The target is 2-amino-4-hydroxy-6-hydroxymethyldihydropteridine pyrophosphokinase from Gammaproteobacteria: MNKVYIGLGSNLKTPAQQLRQAIASIRLIPNMQLIAVSPFYGSSAVGPGQQPDYVNAAALLHTTLDAHSVLDELQAIEQGQGRIRGPEQWVPRTLDLDILLFNNDVISTQRLQVPHPRARERNFVLQPLLDLNAALLLPDGTSVAALLAATSKQGLWPLPDDTTEA

The starting design is a 71-residue minibinder: RRKEEFEEQKKKLTPEELEEFYRRFPDAYEYFVSDDDDDDDEEYYRFFRFFFLFLLRNFVELVLRQRAARQ

The two are predicted to dock like this:
Amino acid sequence: MNKVYIGLGSNLKTPAQQLRQAIASIRLIPNMQLIAVSPFYGSSAVGPGQQPDYVNAAALLHTTLDAHSVLDELQAIEQGQGRIRGPEQWVPRTLDLDILLFNNDVISTQRLQVPHPRARERNFVLQPLLDLNAALLLPDGTSVAALLAATSKQGLWPLPDDTTEA
Amino acid sequence: RRKEEFEEQKKKLTPEELEEFYRRFPDAYEYFVSDDDDDDDEEYYRFFRFFFLFLLRNFVELVLRQRAARQ
Repeated sequence: MNKVYIGLGSNLKTPAQQLRQAIASIRLIPNMQLIAVSPFYGSSAVGPGQQPDYVNAAALLHTTLDAHSVLDELQAIEQGQGRIRGPEQWVPRTLDLDILLFNNDVISTQRLQVPHPRARERNFVLQPLLDLNAALLLPDGTSVAALLAATSKQGLWPLPDDTTEA
Repeated sequence: RRKEEFEEQKKKLTPEELEEFYRRFPDAYEYFVSDDDDDDDEEYYRFFRFFFLFLLRNFVELVLRQRAARQ
């Protein structure tokens, strides 16, 4: 049984609903068991230009699948929710599902980097992870709590619990 | 046809269970209630239909297991 932490994020067209639907999809995938979902957070987009705010969360899974099989399932959900039909045309939706941690493994293949390379610096990743496990360590022994304390508190705010139901 | 398979799976659910499915997967309503197959042959639209049909099949299996466990 593998222990997997995933990150969820969306910033387009009802982002909290997109996360809820993704979580509901995960609950239906064979050989994957959803153990916990963090609170949902609003977060400010980073980088140049104006982007809509994100909704972010993390989830803990138990699975018999290997890391690349988990990746395949997450990518299928992303693709299934990546477009919706609008009034006259298809409109884009952004849904990001990332493997953050897989057991205590370090994985580096063309398709997959675990721990996720940018997790160490992102409050919208670190805070939800800490909500799932206050004592969480990266494979190198670094504390997620310590990493979060070193990040800015700006640009991250909790959302009401009723947005997390799936 | 995929519409026919969708209707077969729907028949296995009570109206309450089907409403719960659409509550969890609101995008599925758009793909399966629309009766306009001929206009939506884009690769992405076909993938969305396969994806939500996969979810419906698994939801039905979950519901049938739950009913059996209550007996």

The site spans two helical stretches of the target, one bearing Gln17, Gln21, Ala24, Ser25 and Leu28, the other Ala76, Ile77, Gln79, Gly80 and Gln81. Neighbouring loops add Pro30, Trp90 and the basic Arg83, Arg85 and Arg93. The binder meets it with residues 25 to 27 and the aromatic face of its fourth helix. All structures and binding effects described here, however plausible, are computed and have not been measured. Each round makes its changes to the template, the best design up to that point.

Round 1 tries Asp27Glu + Tyr31Leu. Binder Asp27 hydrogen-bonds to target Gln21 and forms a salt bridge with target Arg93, while Tyr31 has no regular partner. The modelled interface deteriorates sharply, and the binder cannot be placed reliably. Glutamate keeps the charge, but its extra methylene may carry the carboxylate out of position.

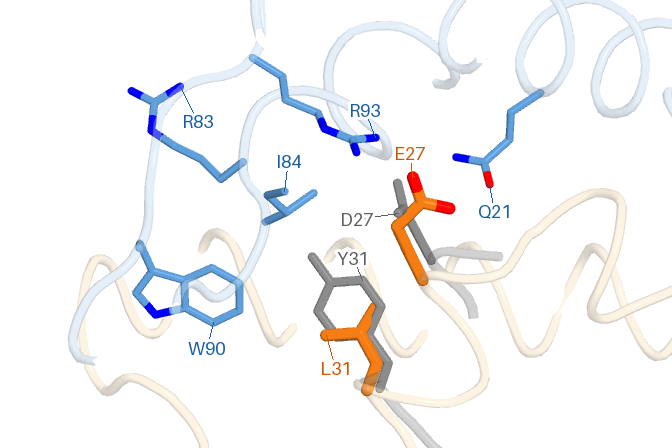
Asp27Glu + Tyr31Leu overlaid on the template pose near target Gln21 and Arg93, with old side chains gray, new ones orange and target residues blue. These views use one predicted model apiece and draw its polar contacts as dashes; the discussion ignores those that don't recur across predictions.

Round 2 combines Asp27Glu + Asn58Arg, again altering the partner of target Gln21 and Arg93, and replacing an asparagine that hydrogen-bonds to the backbone of target Leu28. This is a far poorer predicted binder, with no dependable pose. Suspicion falls on Glu27, which both rounds share.

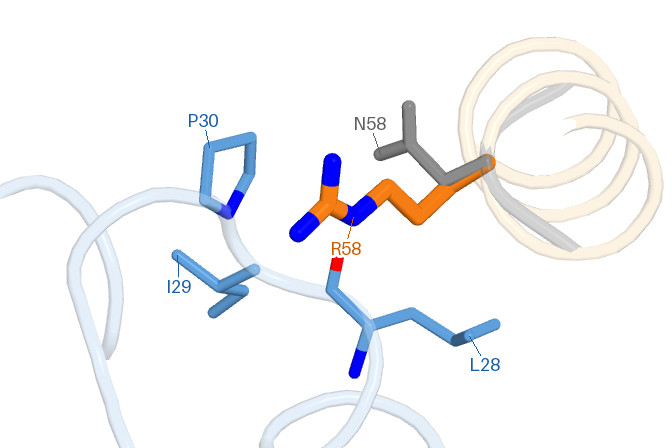
Asn58Arg overlaid on the template pose beside target Leu28 and Pro30.

Round 3 makes Glu30Leu + Leu55Lys. Glu30 only grazes target Arg85, whereas Leu55 rests against target Ser25 and Leu28. The pair is predicted to be strongly deleterious, and the binding mode becomes uncertain. A likely cost is putting a charged amine into a largely nonpolar contact.

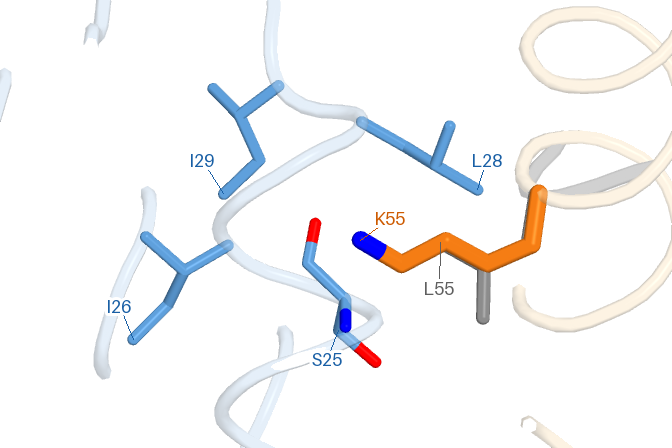
Leu55Lys overlaid on the template pose near target Ser25 and Leu28.

Round 4 brings Arg46Gln + Phe48Ala + Asn58Arg. Arg46 has no consistent contact, Phe48 lies against target Gly80, Arg83 and Trp90, and Asn58 bonds to the target's Leu28 backbone. The modelled interface improves, and this becomes the template. Gln46 stays clear of the target, Ala48 just reaches target Gly80, and Arg58 lies along target Leu28 and Pro30, although binder Phe25 loses target Gln21. Arginine's long aliphatic stem may cover that nonpolar patch, and alanine may ease crowding, but the three changes share the credit.

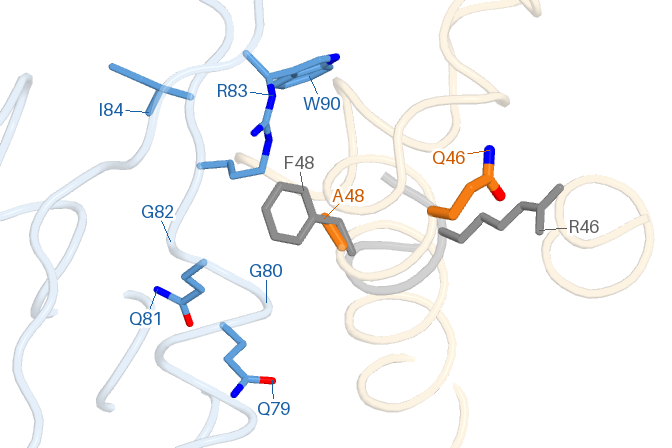
Phe48Ala and Arg46Gln with target Gly80, Arg83 and Trp90.

Round 5 applies Tyr45His + Ala48Phe to residues that lightly touch target Arg83 and Gly80, respectively. The result is a poorer predicted binder. His45 brushes target Arg85, and the restored Phe48 makes only faint contact with target Gly80 and Arg83. Other contacts rearrange, with binder Phe51 leaving target Ala76. The ring may hinder close seating, though His45 could also be responsible.

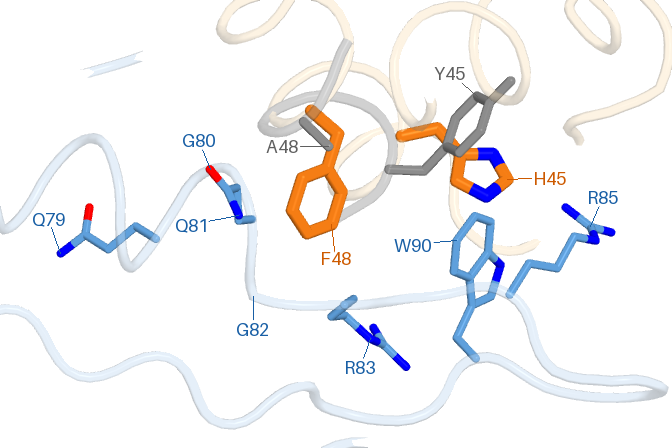
Tyr45His + Ala48Phe near target Gly80, Arg83 and Arg85.

In round 6, Glu19Ala + Phe51Tyr alters one residue outside the interface and one nestled against target Ala76, Ile77 and Gly80. The changes are predicted to be deleterious. Ala19 remains uninvolved, but the binder shifts, with Tyr51 hydrogen-bonding to target Ser25 and contacting target Gly80 and Ile84. Satisfying the hydroxyl seems to draw the ring off its nonpolar seat.

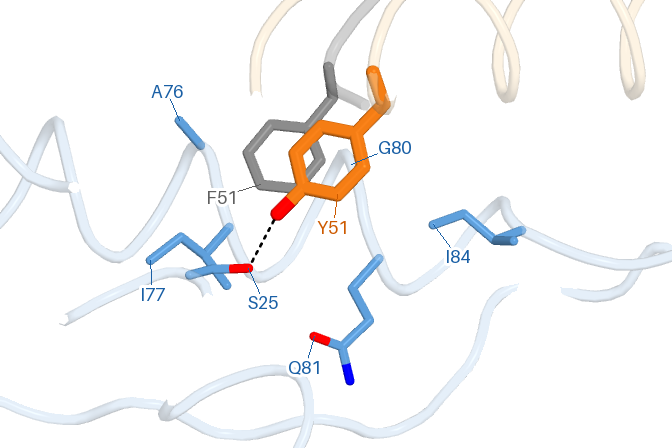
Phe51Tyr among target Ser25, Ala76, Ile77, Gly80 and Ile84.

Round 7 tests Glu30Arg + Arg58Gly. Glu30 has no steady partner in this template, while Arg58 covers target Leu28 and Pro30. The modelled interface deteriorates. Arg30 finds no partner either, Gly58 scarcely reaches target Leu28, and binder Pro26 loses target Gln17. Glycine removes the covering side chain and tends to loosen helices, either of which could explain the loss.

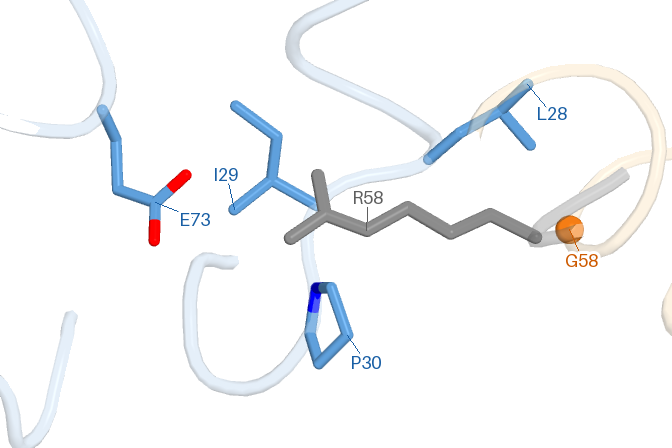
Arg58Gly beside target Leu28 and Pro30.

Round 8 pairs Arg24His + Asp39Glu. Arg24 skims target Gln21 and Ala24, and Asp39 forms a salt bridge with target Arg85. This variant is a poorer predicted binder. His24 settles against target Ala24 and binder Phe47 gains target Arg83, but Glu39 has no lasting contact. The lost salt bridge probably outweighs the added packing.

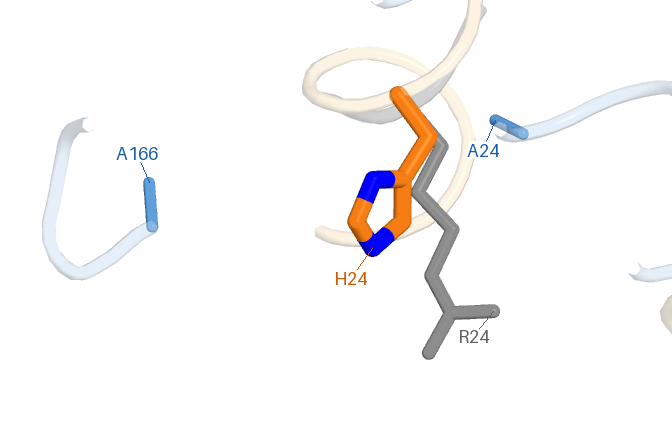
Arg24His next to target Ala24.

Round 9 introduces Ala48Ile + Phe59Pro + Leu62Val. Ala48 is in slight contact with target Gly80, and the other two with target Leu28. The modelled interface deteriorates severely, leaving no trustworthy pose. Proline breaks helical hydrogen bonding, and isoleucine and valine branch close to the backbone, so the fourth helix itself may suffer.

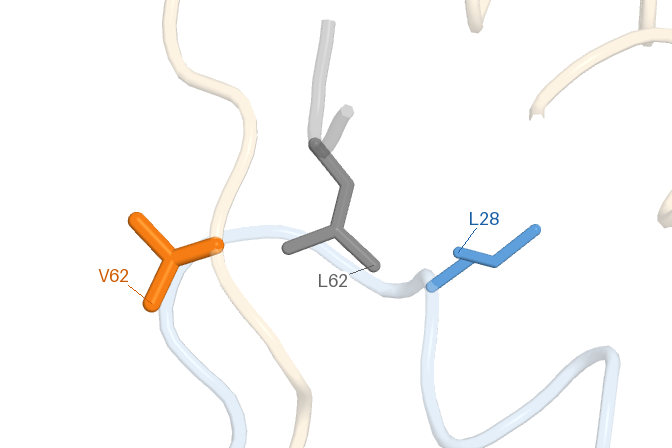
Leu62Val overlaid on the template pose near target Leu28.

Round 10 makes Phe25Glu + Arg58Met. Phe25 sits on target Ala24, Ser25 and Leu28, and Arg58 on target Leu28 and Pro30. The combination is predicted to be highly deleterious, and no clear placement emerges. A carboxylate would be a poor substitute for a ring on this mostly nonpolar surface, though Met58 may contribute.

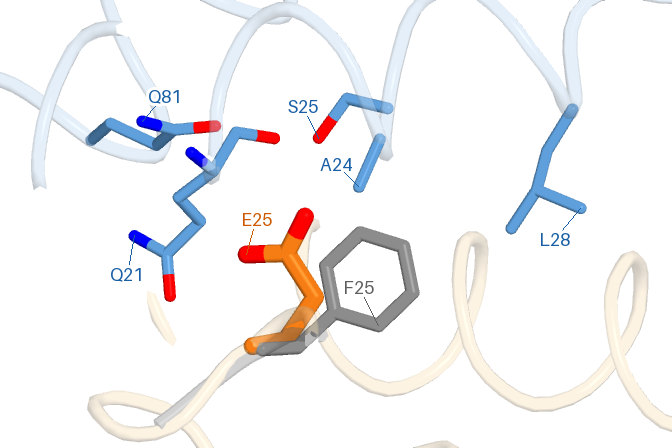
Phe25Glu overlaid on the template pose near target Ala24, Ser25 and Leu28.

Round 11 tries Phe25Ile + Tyr44Gln, replacing the ring over target Ala24, Ser25 and Leu28 and the ring against target Arg83. It yields a much poorer predicted binder whose position is unresolved. Hydrophobicity alone may not suffice at position 25, but Gln44 confounds that reading.

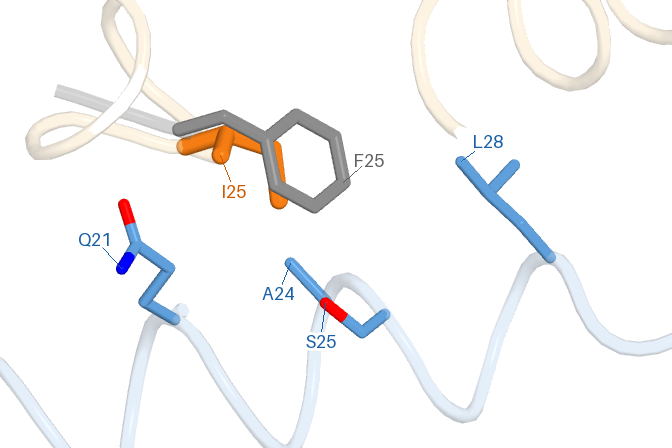
Phe25Ile overlaid on the template pose near target Ala24, Ser25 and Leu28.

Round 12 combines Asp27Leu + Tyr44Arg. Asp27 holds target Gln21 and Arg93, and Tyr44 leans on target Arg83. The modelled interface deteriorates. In a shifted pose, Leu27 merely grazes target Gln21, binder Pro26 loses target Gln17 and Gln21, and Arg44 lies close to target Lys13 and Arg83. Lost polar bonds and repulsion between positive charges probably both count.

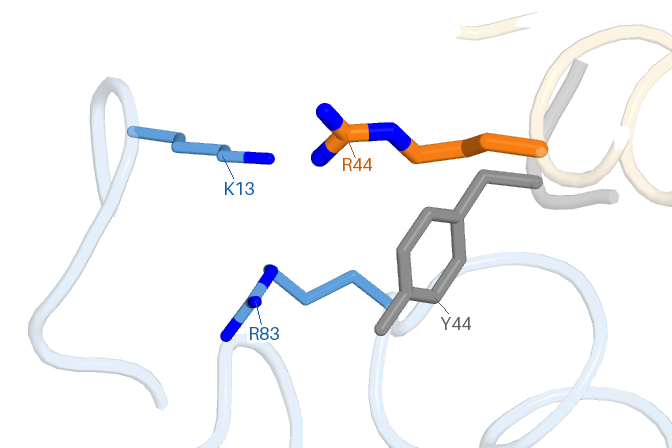
Tyr44Arg near target Lys13 and Arg83, with the old binder overlaid on the new pose.

Round 13 applies Phe25Tyr + Arg58Leu to the residues flanking target Leu28, which also reach target Ala24 and Ser25, and Pro30, respectively. The pair is predicted to be strongly deleterious, with no credible pose. Even an added hydroxyl may be unwelcome at position 25, although the loss of Arg58 could matter as well.

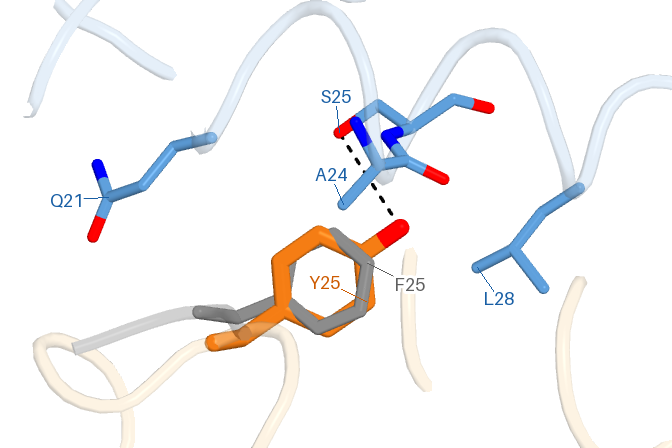
Phe25Tyr with target Gln21, Ala24, Ser25 and Leu28.

Round 14 tests Pro26Leu + Glu42Ile. Pro26 fits against target Gln17 and Gln21, and Glu42 just reaches target Arg83. This is a far poorer predicted binder that cannot be docked with confidence. Proline's rigid ring may shape the start of the third helix and so position its neighbours, while Ile42 removes an acid near a basic loop.

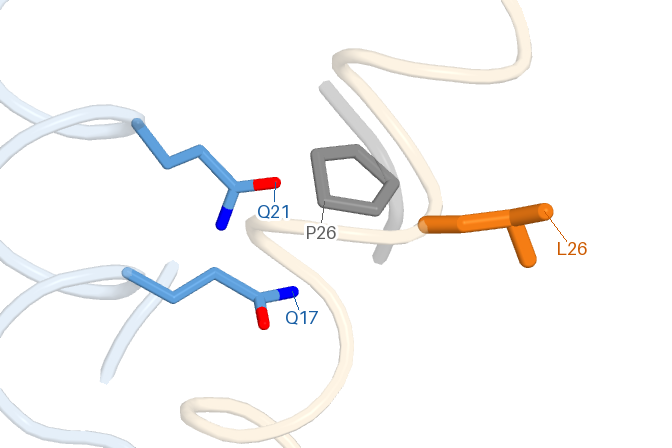
Pro26Leu overlaid on the template pose near target Gln17 and Gln21.

Round 15 brings Arg24Phe + Asp27Lys + Glu30Asp. Arg24 brushes target Gln21 and Ala24, Asp27 bonds to target Gln21 and Arg93, and Glu30 is unengaged. The modelled interface deteriorates greatly. Phe24 contacts target Ala24 and Asp30 stays free, but Lys27 only skims target Gln18 and Gln21, and the pose moves, detaching binder Pro26. Reversing the charge that paired with target Arg93 is the likeliest cause.

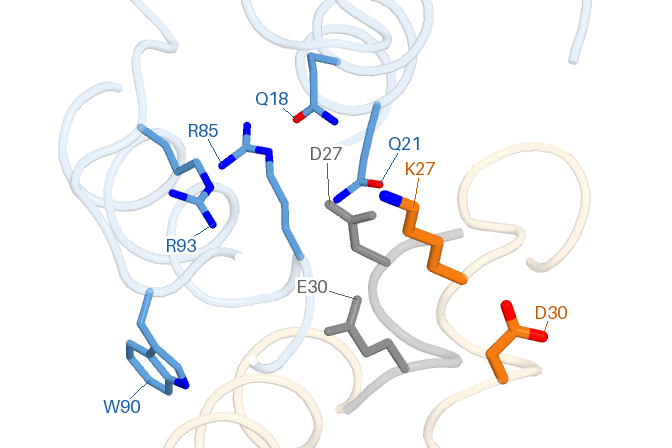
Asp27Lys and Glu30Asp with target Gln18, Gln21, Arg85 and Arg93.

Round 16 makes Glu42Asp + Tyr44Glu around target Arg83, which Glu42 touches lightly and Tyr44 more fully. The changes are predicted to be beneficial and enter the template. Both new acids form salt bridges with target Arg83, Glu44 also keeps the packing contact, and binder Asp39 gains a hydrogen bond to target Trp90. Charge complementarity would explain why this pair fares better than variants with glutamine or arginine at position 44.

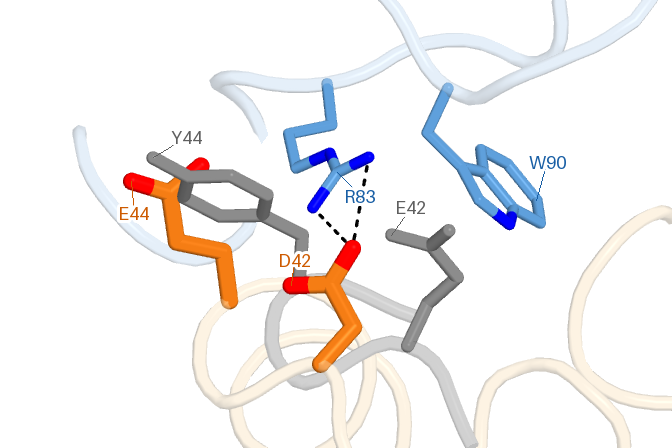
Tyr44Glu and Glu42Asp with target Arg83 and Trp90.

Round 17 tries Tyr31Leu + Asp38Tyr. Tyr31 now rests on target Trp90, and Asp38 has no regular partner. The variant is a better predicted binder and becomes the template. Leu31 makes no steady contact, Tyr38 grazes target Arg85, and binder Asp39 loses target Trp90, so the contacts do not explain the gain. Leu31 is evidently tolerable here, which points further toward Glu27 in round 1.

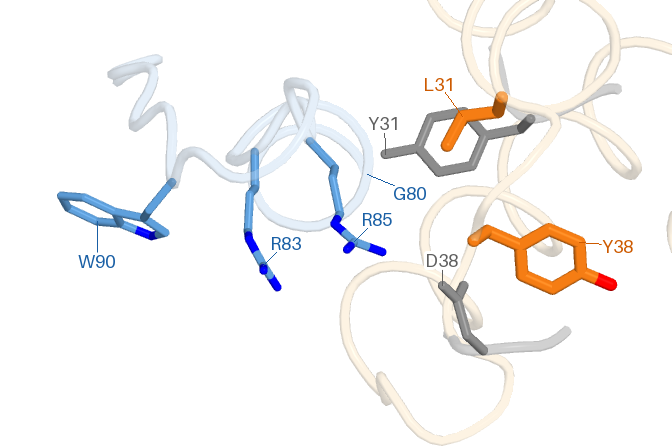
Tyr31Leu + Asp38Tyr near target Arg83, Arg85 and Trp90.

Round 18 pairs Lys10Ala + Asp27Glu. Lys10 makes no steady target contact, while Asp27 still links target Gln21 and Arg93. The modelled interface deteriorates sharply. Ala10 is likewise unengaged, and Glu27 keeps a hydrogen bond to target Gln21 but loses the backbone hydrogen bond and the salt bridge. The binder shifts, pulling Pro26 off the target, and a new salt bridge from Arg58 to target Glu73 does not compensate. Side-chain length at position 27 appears to matter alongside charge.

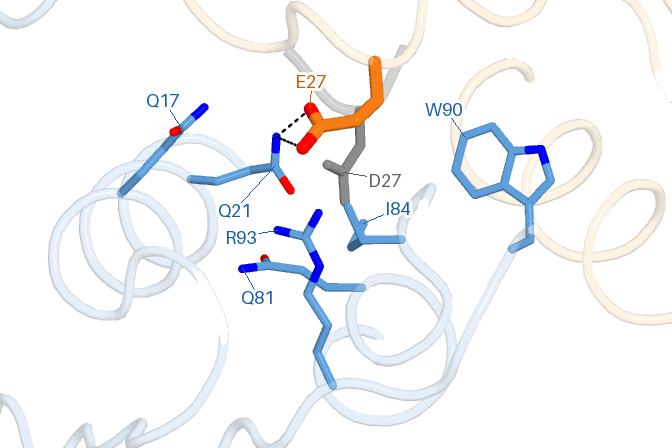
Asp27Glu with target Gln17, Gln21 and Arg93.

The best design overall comes from round 17 and carries Tyr31Leu + Asp38Tyr + Glu42Asp + Tyr44Glu + Arg46Gln + Phe48Ala + Asn58Arg. It is a far better predicted binder than the start, with a confidently modelled interface.

Its sequence is: RRKEEFEEQKKKLTPEELEEFYRRFPDAYELFVSDDDYDDDDEEYQFARFFFLFLLRRFVELVLRQRAARQ

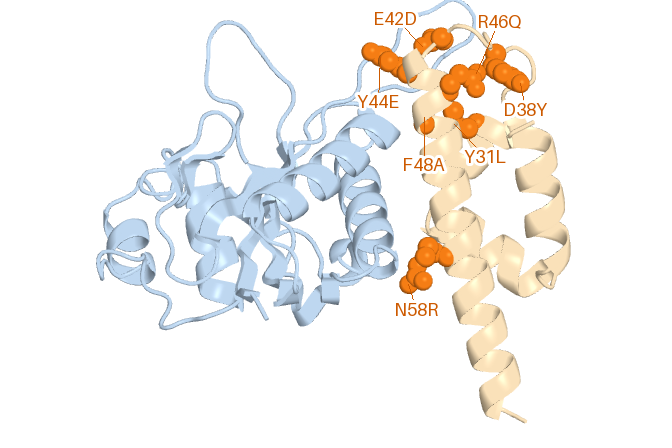
The final complex, with the target pale blue, the binder pale orange and side chains that differ from the start as orange spheres.

Since changes always came in groups, preferences at single positions remain inferences. The predictions favor keeping binder Phe25, Pro26 and Asp27: a plain aromatic ring on target Ala24, Ser25 and Leu28, a proline against target Gln17 and Gln21, and a short acid linking target Gln21 and Arg93. Along the fourth helix they favor a nonpolar face, with Phe47 and Phe51 over target Ala76 and Gly80, a small Ala48 beside target Gly80, and Leu55 on target Ser25 and Leu28. Binder Phe52 and Phe54, both untested, add contacts with target Gln21 and Pro30, respectively. At the edges, they favor acids at binder positions 42 and 44 for target Arg83, and Arg58, which in the final model covers target Leu28 and Pro30 and hydrogen-bonds to that leucine's backbone. They argue against lengthening or removing the acid at 27, adding hydroxyls or charges at 25, 51 or 55, putting bulk at 48, breaking the fourth helix, and presenting positive charge to the target's arginines.